Designing a minibinder against a DUF2945 domain

This site asks a binder to grip a surface that is largely polar and built from strands and loops. Arginines, lysines and histidines lie alongside exposed backbone and a few aromatic rings, so any group that displaces water needs a well-placed partner in return. The target is a DUF2945 domain-containing protein from Actinomadura bangladeshensis, and the binder is a helical miniprotein of 93 residues.

Target sequence: MEQFSVGDHVRWNSEAGYVEGVIIKKHTKDVEYKGHMRRCSKDDPQYEIQSDKTDHVAMHKGKALTKL

Starting binder: QQQTAAELARRRRLFREARRIVYRLLRTDPRFRRAVRRAISLPNLFDEINDPESSLASTAEVVLDILDVAYRGDPARKARLAREIERLARLAQ

Predicted starting complex, target first:
Amino acid sequence: MEQFSVGDHVRWNSEAGYVEGVIIKKHTKDVEYKGHMRRCSKDDPQYEIQSDKTDHVAMHKGKALTKL
Amino acid sequence: QQQTAAELARRRRLFREARRIVYRLLRTDPRFRRAVRRAISLPNLFDEINDPESSLASTAEVVLDILDVAYRGDPARKARLAREIERLARLAQ
Repeated sequence: MEQFSVGDHVRWNSEAGYVEGVIIKKHTKDVEYKGHMRRCSKDDPQYEIQSDKTDHVAMHKGKALTKL
Repeated sequence: QQQTAAELARRRRLFREARRIVYRLLRTDPRFRRAVRRAISLPNLFDEINDPESSLASTAEVVLDILDVAYRGDPARKARLAREIERLARLAQ
């Protein structure tokens, strides 16, 4: 599975189309995020990403992301 | 990879379908309602499924965790619903 680093510029598909952002955190252990325990491991991490266009930060698995 | 108007419309339909599954289960199945309260809460579920910047993969993961709780004793129903949510997430990638 492709992995990314903090600072990588990435893209994912949202309901409104492609969204671009910068990875600000990488989680390799389970973490509570927005009231839900998110499953994370070294082999399958999840990433917090700051949107380029808005104040939104969102959590995504690596499989949802493409490095730019 | 460029996004056409048709691709965007298809993606919106996939997100709507995922939300329809969740709303139908909330309306019709006390097991699912109890699982939501246990796993995440109703407000946090609504925030996830209506987040305009979420991927469907992210939304699907939340829903799959809820299905795991709701249908632990009904593995056939869990598998059928999981397959449908996972299919939508794949198509929306």

All structures and binding effects described here are computed, not measured. Each step makes several substitutions in the binder and is compared with the baseline, the best design up to that point.

Step 1 makes N44->F in helix 3 and V62->W in helix 4, and predicted binding is reduced. In the baseline, N44 grazes target K34 and G35, while V62 rests against target H36. The variant cannot be placed reliably on the target. Two large rings may crowd this loop, though their effects cannot be separated.

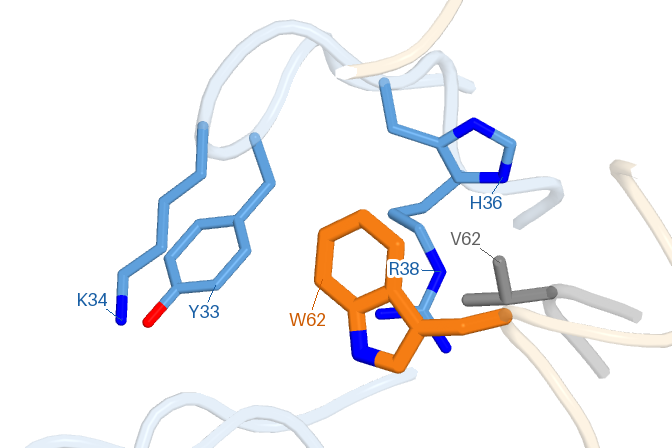
V62->W near target K34, H36 and R38, with the old side chain in gray, the new one in orange and target residues in blue. Here and below, any dashes link polar atoms that lie close in one sampled model; the text counts only contacts that most of the models share.

Step 2, Q3->A in the N-terminal loop with L56->V in helix 4, is inferior by the score. Q3 hydrogen-bonds to target N13 and the Y18 backbone, whereas alanine only leans on Y18. V56 moves closer to N13 and forms a backbone hydrogen bond, but binder R11 and F15 lose contact with target E15 and S14, respectively. The losses may outweigh the gains.

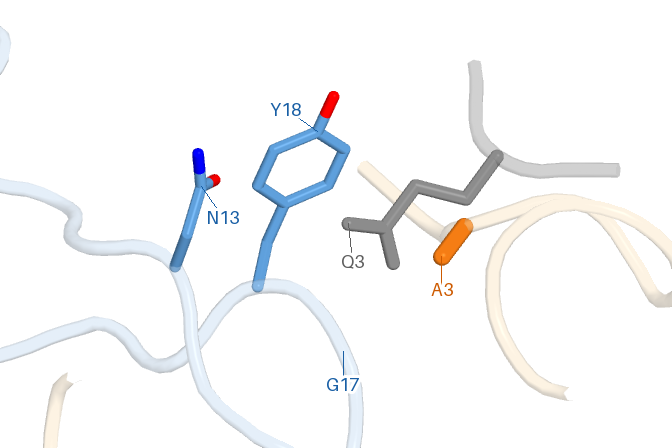
Q3->A beside target N13, G17 and Y18.

In step 3, A57->K and D65->V, both in helix 4, greatly reduce predicted binding. A57 lies near target K63, and D65 makes a hydrogen bond to target H36 and a salt bridge to R39. No dependable complex emerges. Adding positive charge and removing negative charge plausibly suits this basic surface poorly, and valine cannot hydrogen-bond through its side chain.

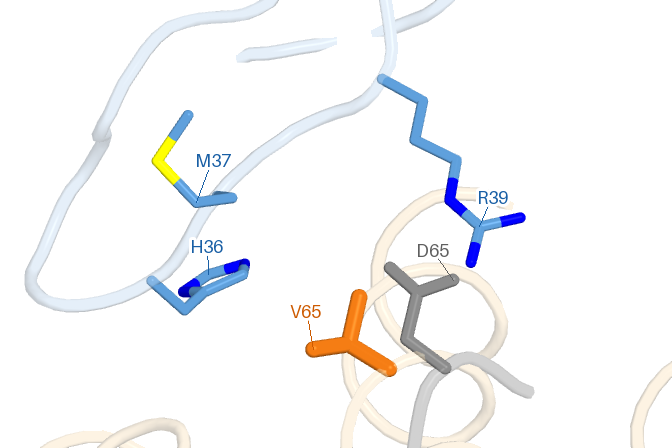
D65->V beside target H36, M37 and R39.

Step 4 combines R11->K and R19->Y in helix 1 with S58->H in helix 4, and is inferior by the score. The original arginines cover target N13 to E15, R19 pairing with the E15 carboxylate, and S58 bonds to the target M59 backbone. Tyrosine cannot keep the ion pair and histidine needs more room than serine, but the model is too uncertain to show which matters.

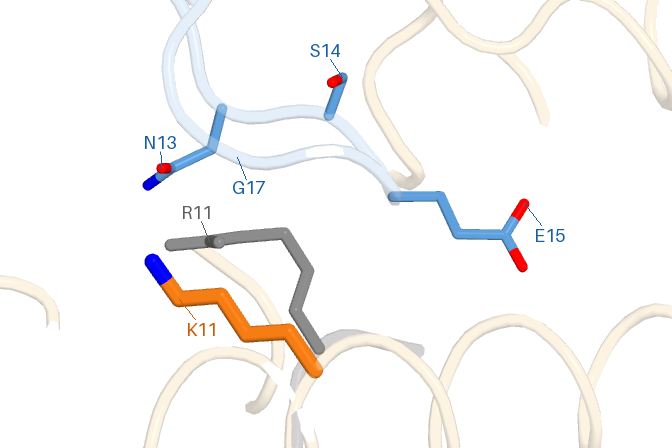
R11->K beside target N13, S14 and E15.

With F15->P in helix 1, E48->K in helix 3 and D65->E in helix 4, step 5 is far inferior by the score. The altered residues normally meet target S14 and E15, R38, and H36 and R39, respectively. The variant finds no trustworthy docking. Proline may disrupt its helix, and lysine would bring a like charge up to R38.

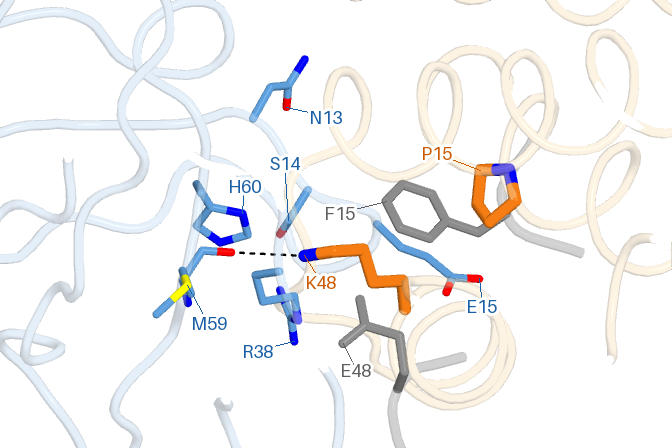
F15->P and E48->K with target S14, E15 and R38.

Step 6 makes Q3->E in the N-terminal loop and L56->M and A57->E in helix 4, and predicted binding is greatly improved. E3 keeps contact with target Y18 without glutamine's hydrogen bonds, and M56, like leucine, only brushes target N13. E57 reaches target K63 and A64, which alanine scarcely meets. Elsewhere, binder R11, R12 and P52 gain hydrogen bonds to the backbone of target S14 and E15. An acid near K63 and a better-seated loop could both contribute, though no substitution is isolated. All three are carried into the new baseline.

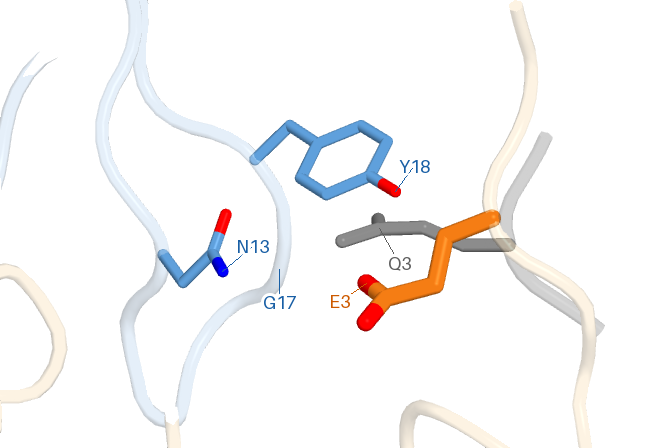
Q3->E beside target N13, G17 and Y18.

Step 7 introduces E7->D and F15->E in helix 1 and S55->G in the loop before helix 4, and predicted binding falls sharply. E7 is peripheral, but F15 covers target S14 and E15, and S55 hydrogen-bonds to target H60. The new arrangement is unresolved. Glutamate would set one acid against another, and glycine has no hydroxyl to offer H60.

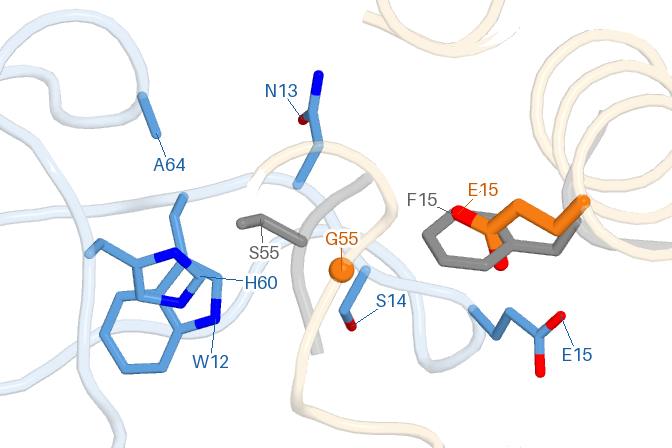
S55->G and F15->E with target S14, E15 and H60.

Step 8 pairs the same E7->D with S55->Y in the loop and E61->D in helix 4, and is far inferior by the score. In this baseline, E61 touches target H36, forms a salt bridge with R38, and hydrogen-bonds to Q46 and the R39 backbone. The complex cannot be modelled reliably. Aspartate may be too short for that network, and tyrosine too large for serine's place by target H60.

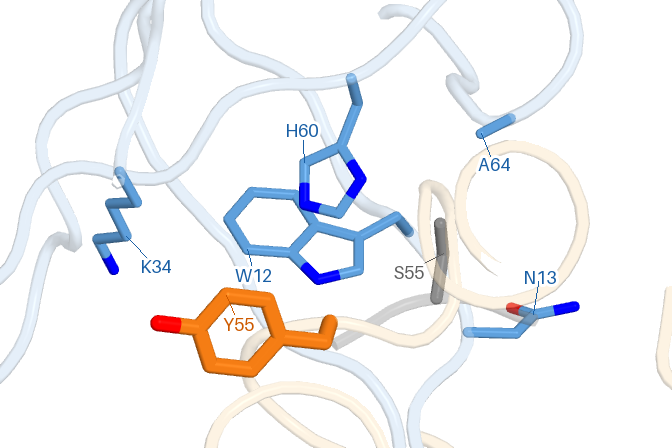
S55->Y, with the variant laid onto the earlier design's pose, near target W12, H60 and A64.

In step 9, Q1->E at the terminus and R11->K and R12->F in helix 1 reduce predicted binding. Position 1 loses its faint touch on target Y18. K11 bonds to target N13 instead of the S14 backbone, and F12 lies against target E15 without arginine's backbone hydrogen bond. Binder P52 also loses its backbone bonds to E15 and A16, suggesting that the arginines help hold this loop in register.

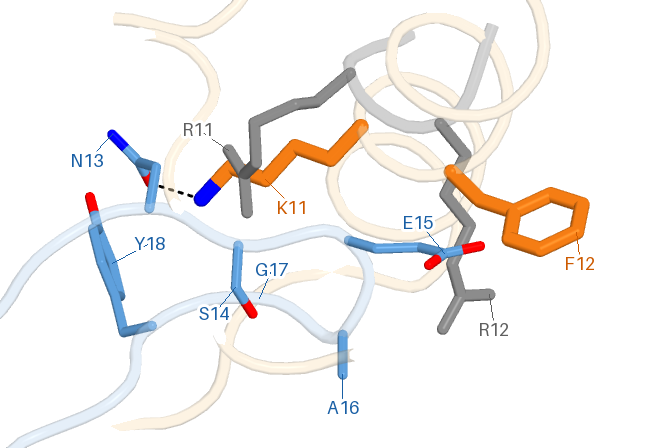
R11->K and R12->F along target N13 to Y18.

Step 10, N44->H in helix 3 with E53->R in the following loop, leaves predicted binding essentially unchanged. H44 trades a hydrogen bond to the target K34 backbone for contact with K34 and G35. R53 exchanges target V19 for H56 but keeps its own backbone bond to W12, which may explain why a charge reversal is tolerated. The salt bridge from binder E48 to target R38 disappears as well. The baseline stays.

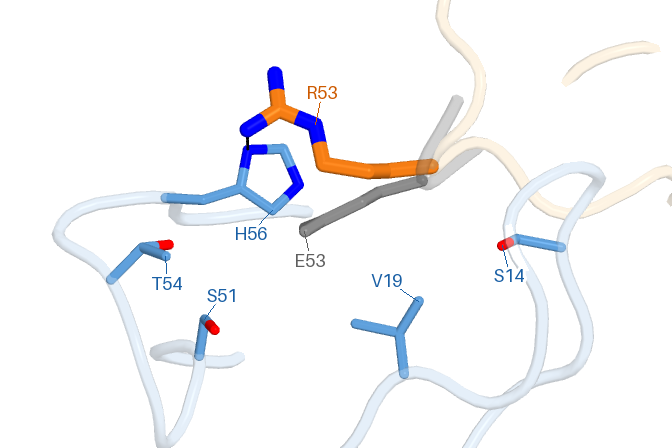
E53->R near target V19, T54 and H56.

Step 11 makes E3->W in the N-terminal loop, F15->K in helix 1 and N44->Q in helix 3, and is far inferior by the score. The baseline residues meet target Y18, S14 and E15, and the K34 backbone, respectively. No credible binding geometry results, so the cause is open. Lysine might be expected to suit E15, but it lacks phenylalanine's flat face.

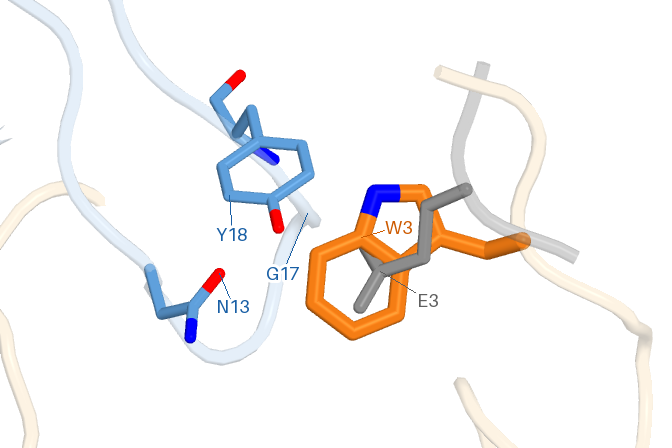
E3->W beside target N13, G17 and Y18.

S55->I in the loop and E61->R in helix 4 make up step 12, where predicted binding is greatly reduced. Isoleucine replaces the hydrogen bond to target H60 with nonpolar contact on W12, H60 and A64. R61 has no lasting contact, abandoning target H36, R38, R39 and Q46, and binder S58 and D65 lose their bonds to R38 and R39. Repulsion from those target arginines is a likely contributor.

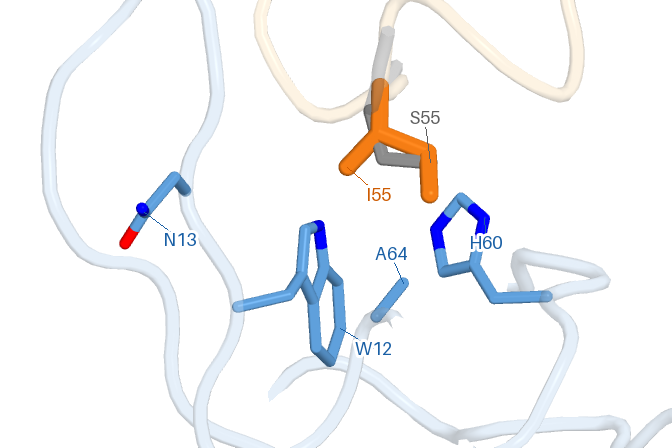
S55->I among target W12, H60 and A64.

Step 13 places E3->F and S54->Y in two separate loops and is inferior by the score. F3 spreads from target Y18 onto N13 and G17, while Y54 reaches target A58, away from the residues that serine skims. Meanwhile binder R12 and N44 lose their hydrogen bonds to the target backbone. The rings appear to add contact at the price of shifting the binder.

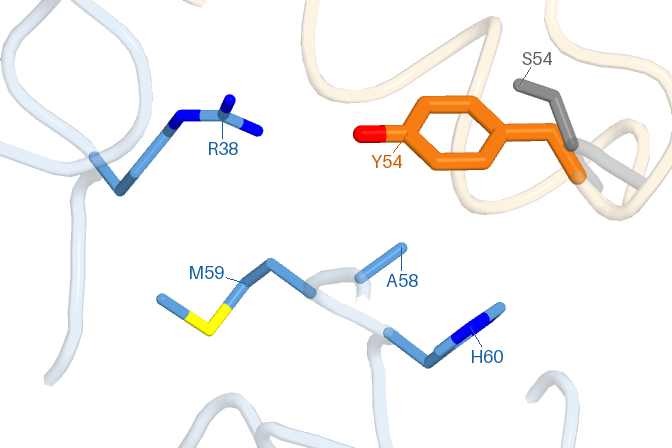
S54->Y near target A58, M59 and H60.

In step 14, Q2->G at the terminus with L8->Y and R12->S in helix 1 cuts predicted binding greatly. Position 2 loses a marginal contact with target Y18, and Y8 only grazes target E15, where leucine skirts S14 to G17. Serine seems too short to keep R12's bond to the E15 backbone. Binder E3 and R11 lose contacts too, as if this end of the binder is lifting away.

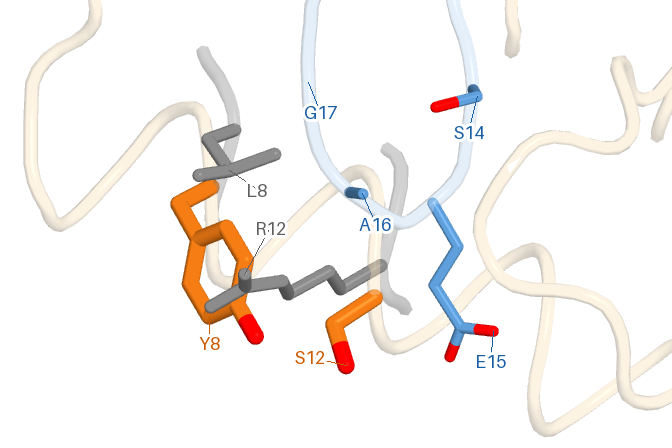
L8->Y and R12->S along target S14 to G17.

Step 15 brings R11->E in helix 1, V62->I in helix 4 and A92->K in helix 5, and is far inferior by the score. R11 normally bonds to the target S14 backbone, V62 lies on target H36, and A92 hardly reaches target N13. The variant's placement is uncertain. Glutamate cannot donate arginine's hydrogen bond and may be repelled by target E15, although the other substitutions could share responsibility.

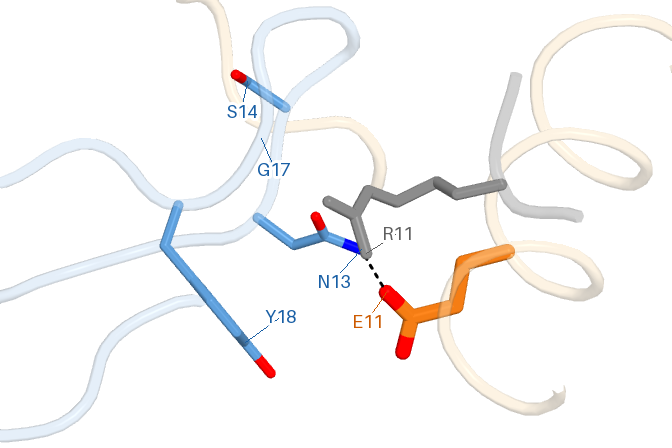
R11->E beside target N13, S14 and G17.

Step 16, A39->V in helix 2 with E61->Q in helix 4, is far superior by the score. Valine, like alanine, only skims target G35 and H36. Q61 gives up the R38 salt bridge and the H36 and R39 contacts, but keeps the hydrogen bond to target Q46 and lies against target R38 and K61. Binder E57 now bonds to the K61 backbone, and N44 settles against target K34. Glutamine keeps glutamate's reach and is cheaper to bury, which may help, though valine's share is unknown. Both substitutions join the baseline.

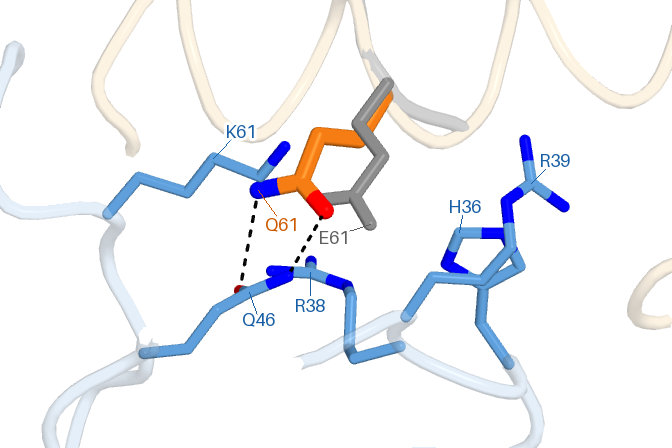
E61->Q among target R38, Q46 and K61.

Step 17 combines E7->D in helix 1 with S58->D in helix 4, and predicted binding is greatly reduced. D7 loses a slight contact with target Y18. S58 hydrogen-bonds to target R38, whereas aspartate turns to H60 and the K61 backbone. Binder E57 lets go of K61, gaining a salt bridge to K63, and F15 slips off target S14. The extra acid may displace E57 from a better position.

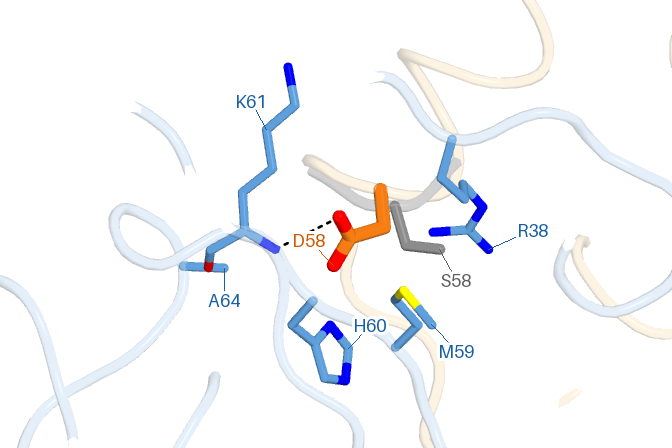
S58->D near target R38, H60 and K61.

In step 18, Q1->E at the terminus and D65->S in helix 4 leave predicted binding about the same. Position 1 remains marginal, near target Y18. Serine loses the salt bridge to target R39 but keeps the hydrogen bond to H36, suggesting that a short polar group is sufficient here. Neither substitution is kept.

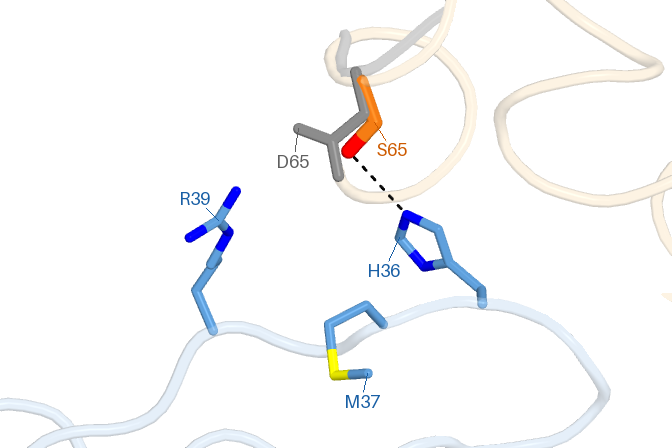
D65->S beside target H36, M37 and R39.

Step 19 makes F15->L in helix 1 and E48->G in helix 3, and is far inferior by the score. Leucine retains target E15 but loses S14, and glycine removes the salt bridge to target R38. Binder Q61 and E57 also lose their hydrogen bonds to Q46 and K61. Since that salt bridge disappears without cost in step 10, the missing ring or a glycine-loosened helix seems the likelier cause.

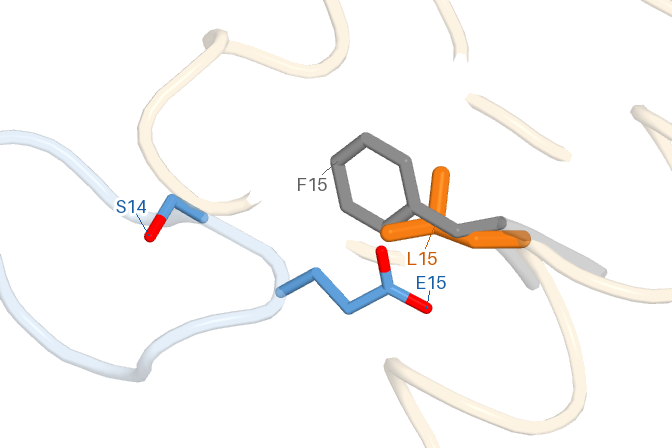
F15->L beside target S14 and E15.

The best design overall comes from step 16. It carries Q3->E, A39->V, L56->M, A57->E and E61->Q, is far superior to the start by the score, and has a confidently predicted interface.

Final binder: QQETAAELARRRRLFREARRIVYRLLRTDPRFRRAVRRVISLPNLFDEINDPESSMESTAQVVLDILDVAYRGDPARKARLAREIERLARLAQ

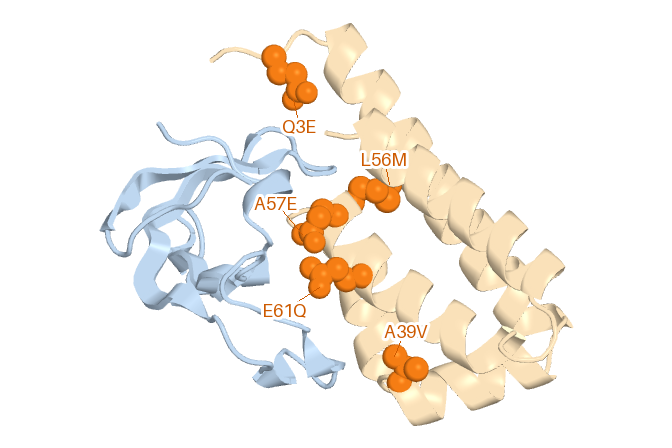
The final complex, with the target in pale blue, the binder in pale orange and side chains that differ from the start as orange spheres.

The predictions favor a binder that holds two regions of this target, although grouped substitutions make each single preference an inference. At the target's S14 to A16 loop, they favor arginines at binder positions 11 and 12 to reach the backbone, phenylalanine at 15 to cover it, and arginine at 19 to pair with E15. The backbone of binder residues 52 and 53 adds hydrogen bonds, and the side chain at 53 seems free to vary.

On the basic face, they favor glutamate at binder position 57 by target K61 and K63, small serines at 55 and 58 for H60 and R38, and glutamine at 61 to reach Q46. Target H36 appears well served by valine at 62 and a short hydrogen-bonding residue at 65. The changes to avoid are positive charge at 57 or 61, acids at 11, 15 or 58, bulky residues at 54, 55 or 62, and proline or glycine in the contacting helices. Well-placed hydrogen bonds seem to count for more here than extra salt bridges or aromatic surface.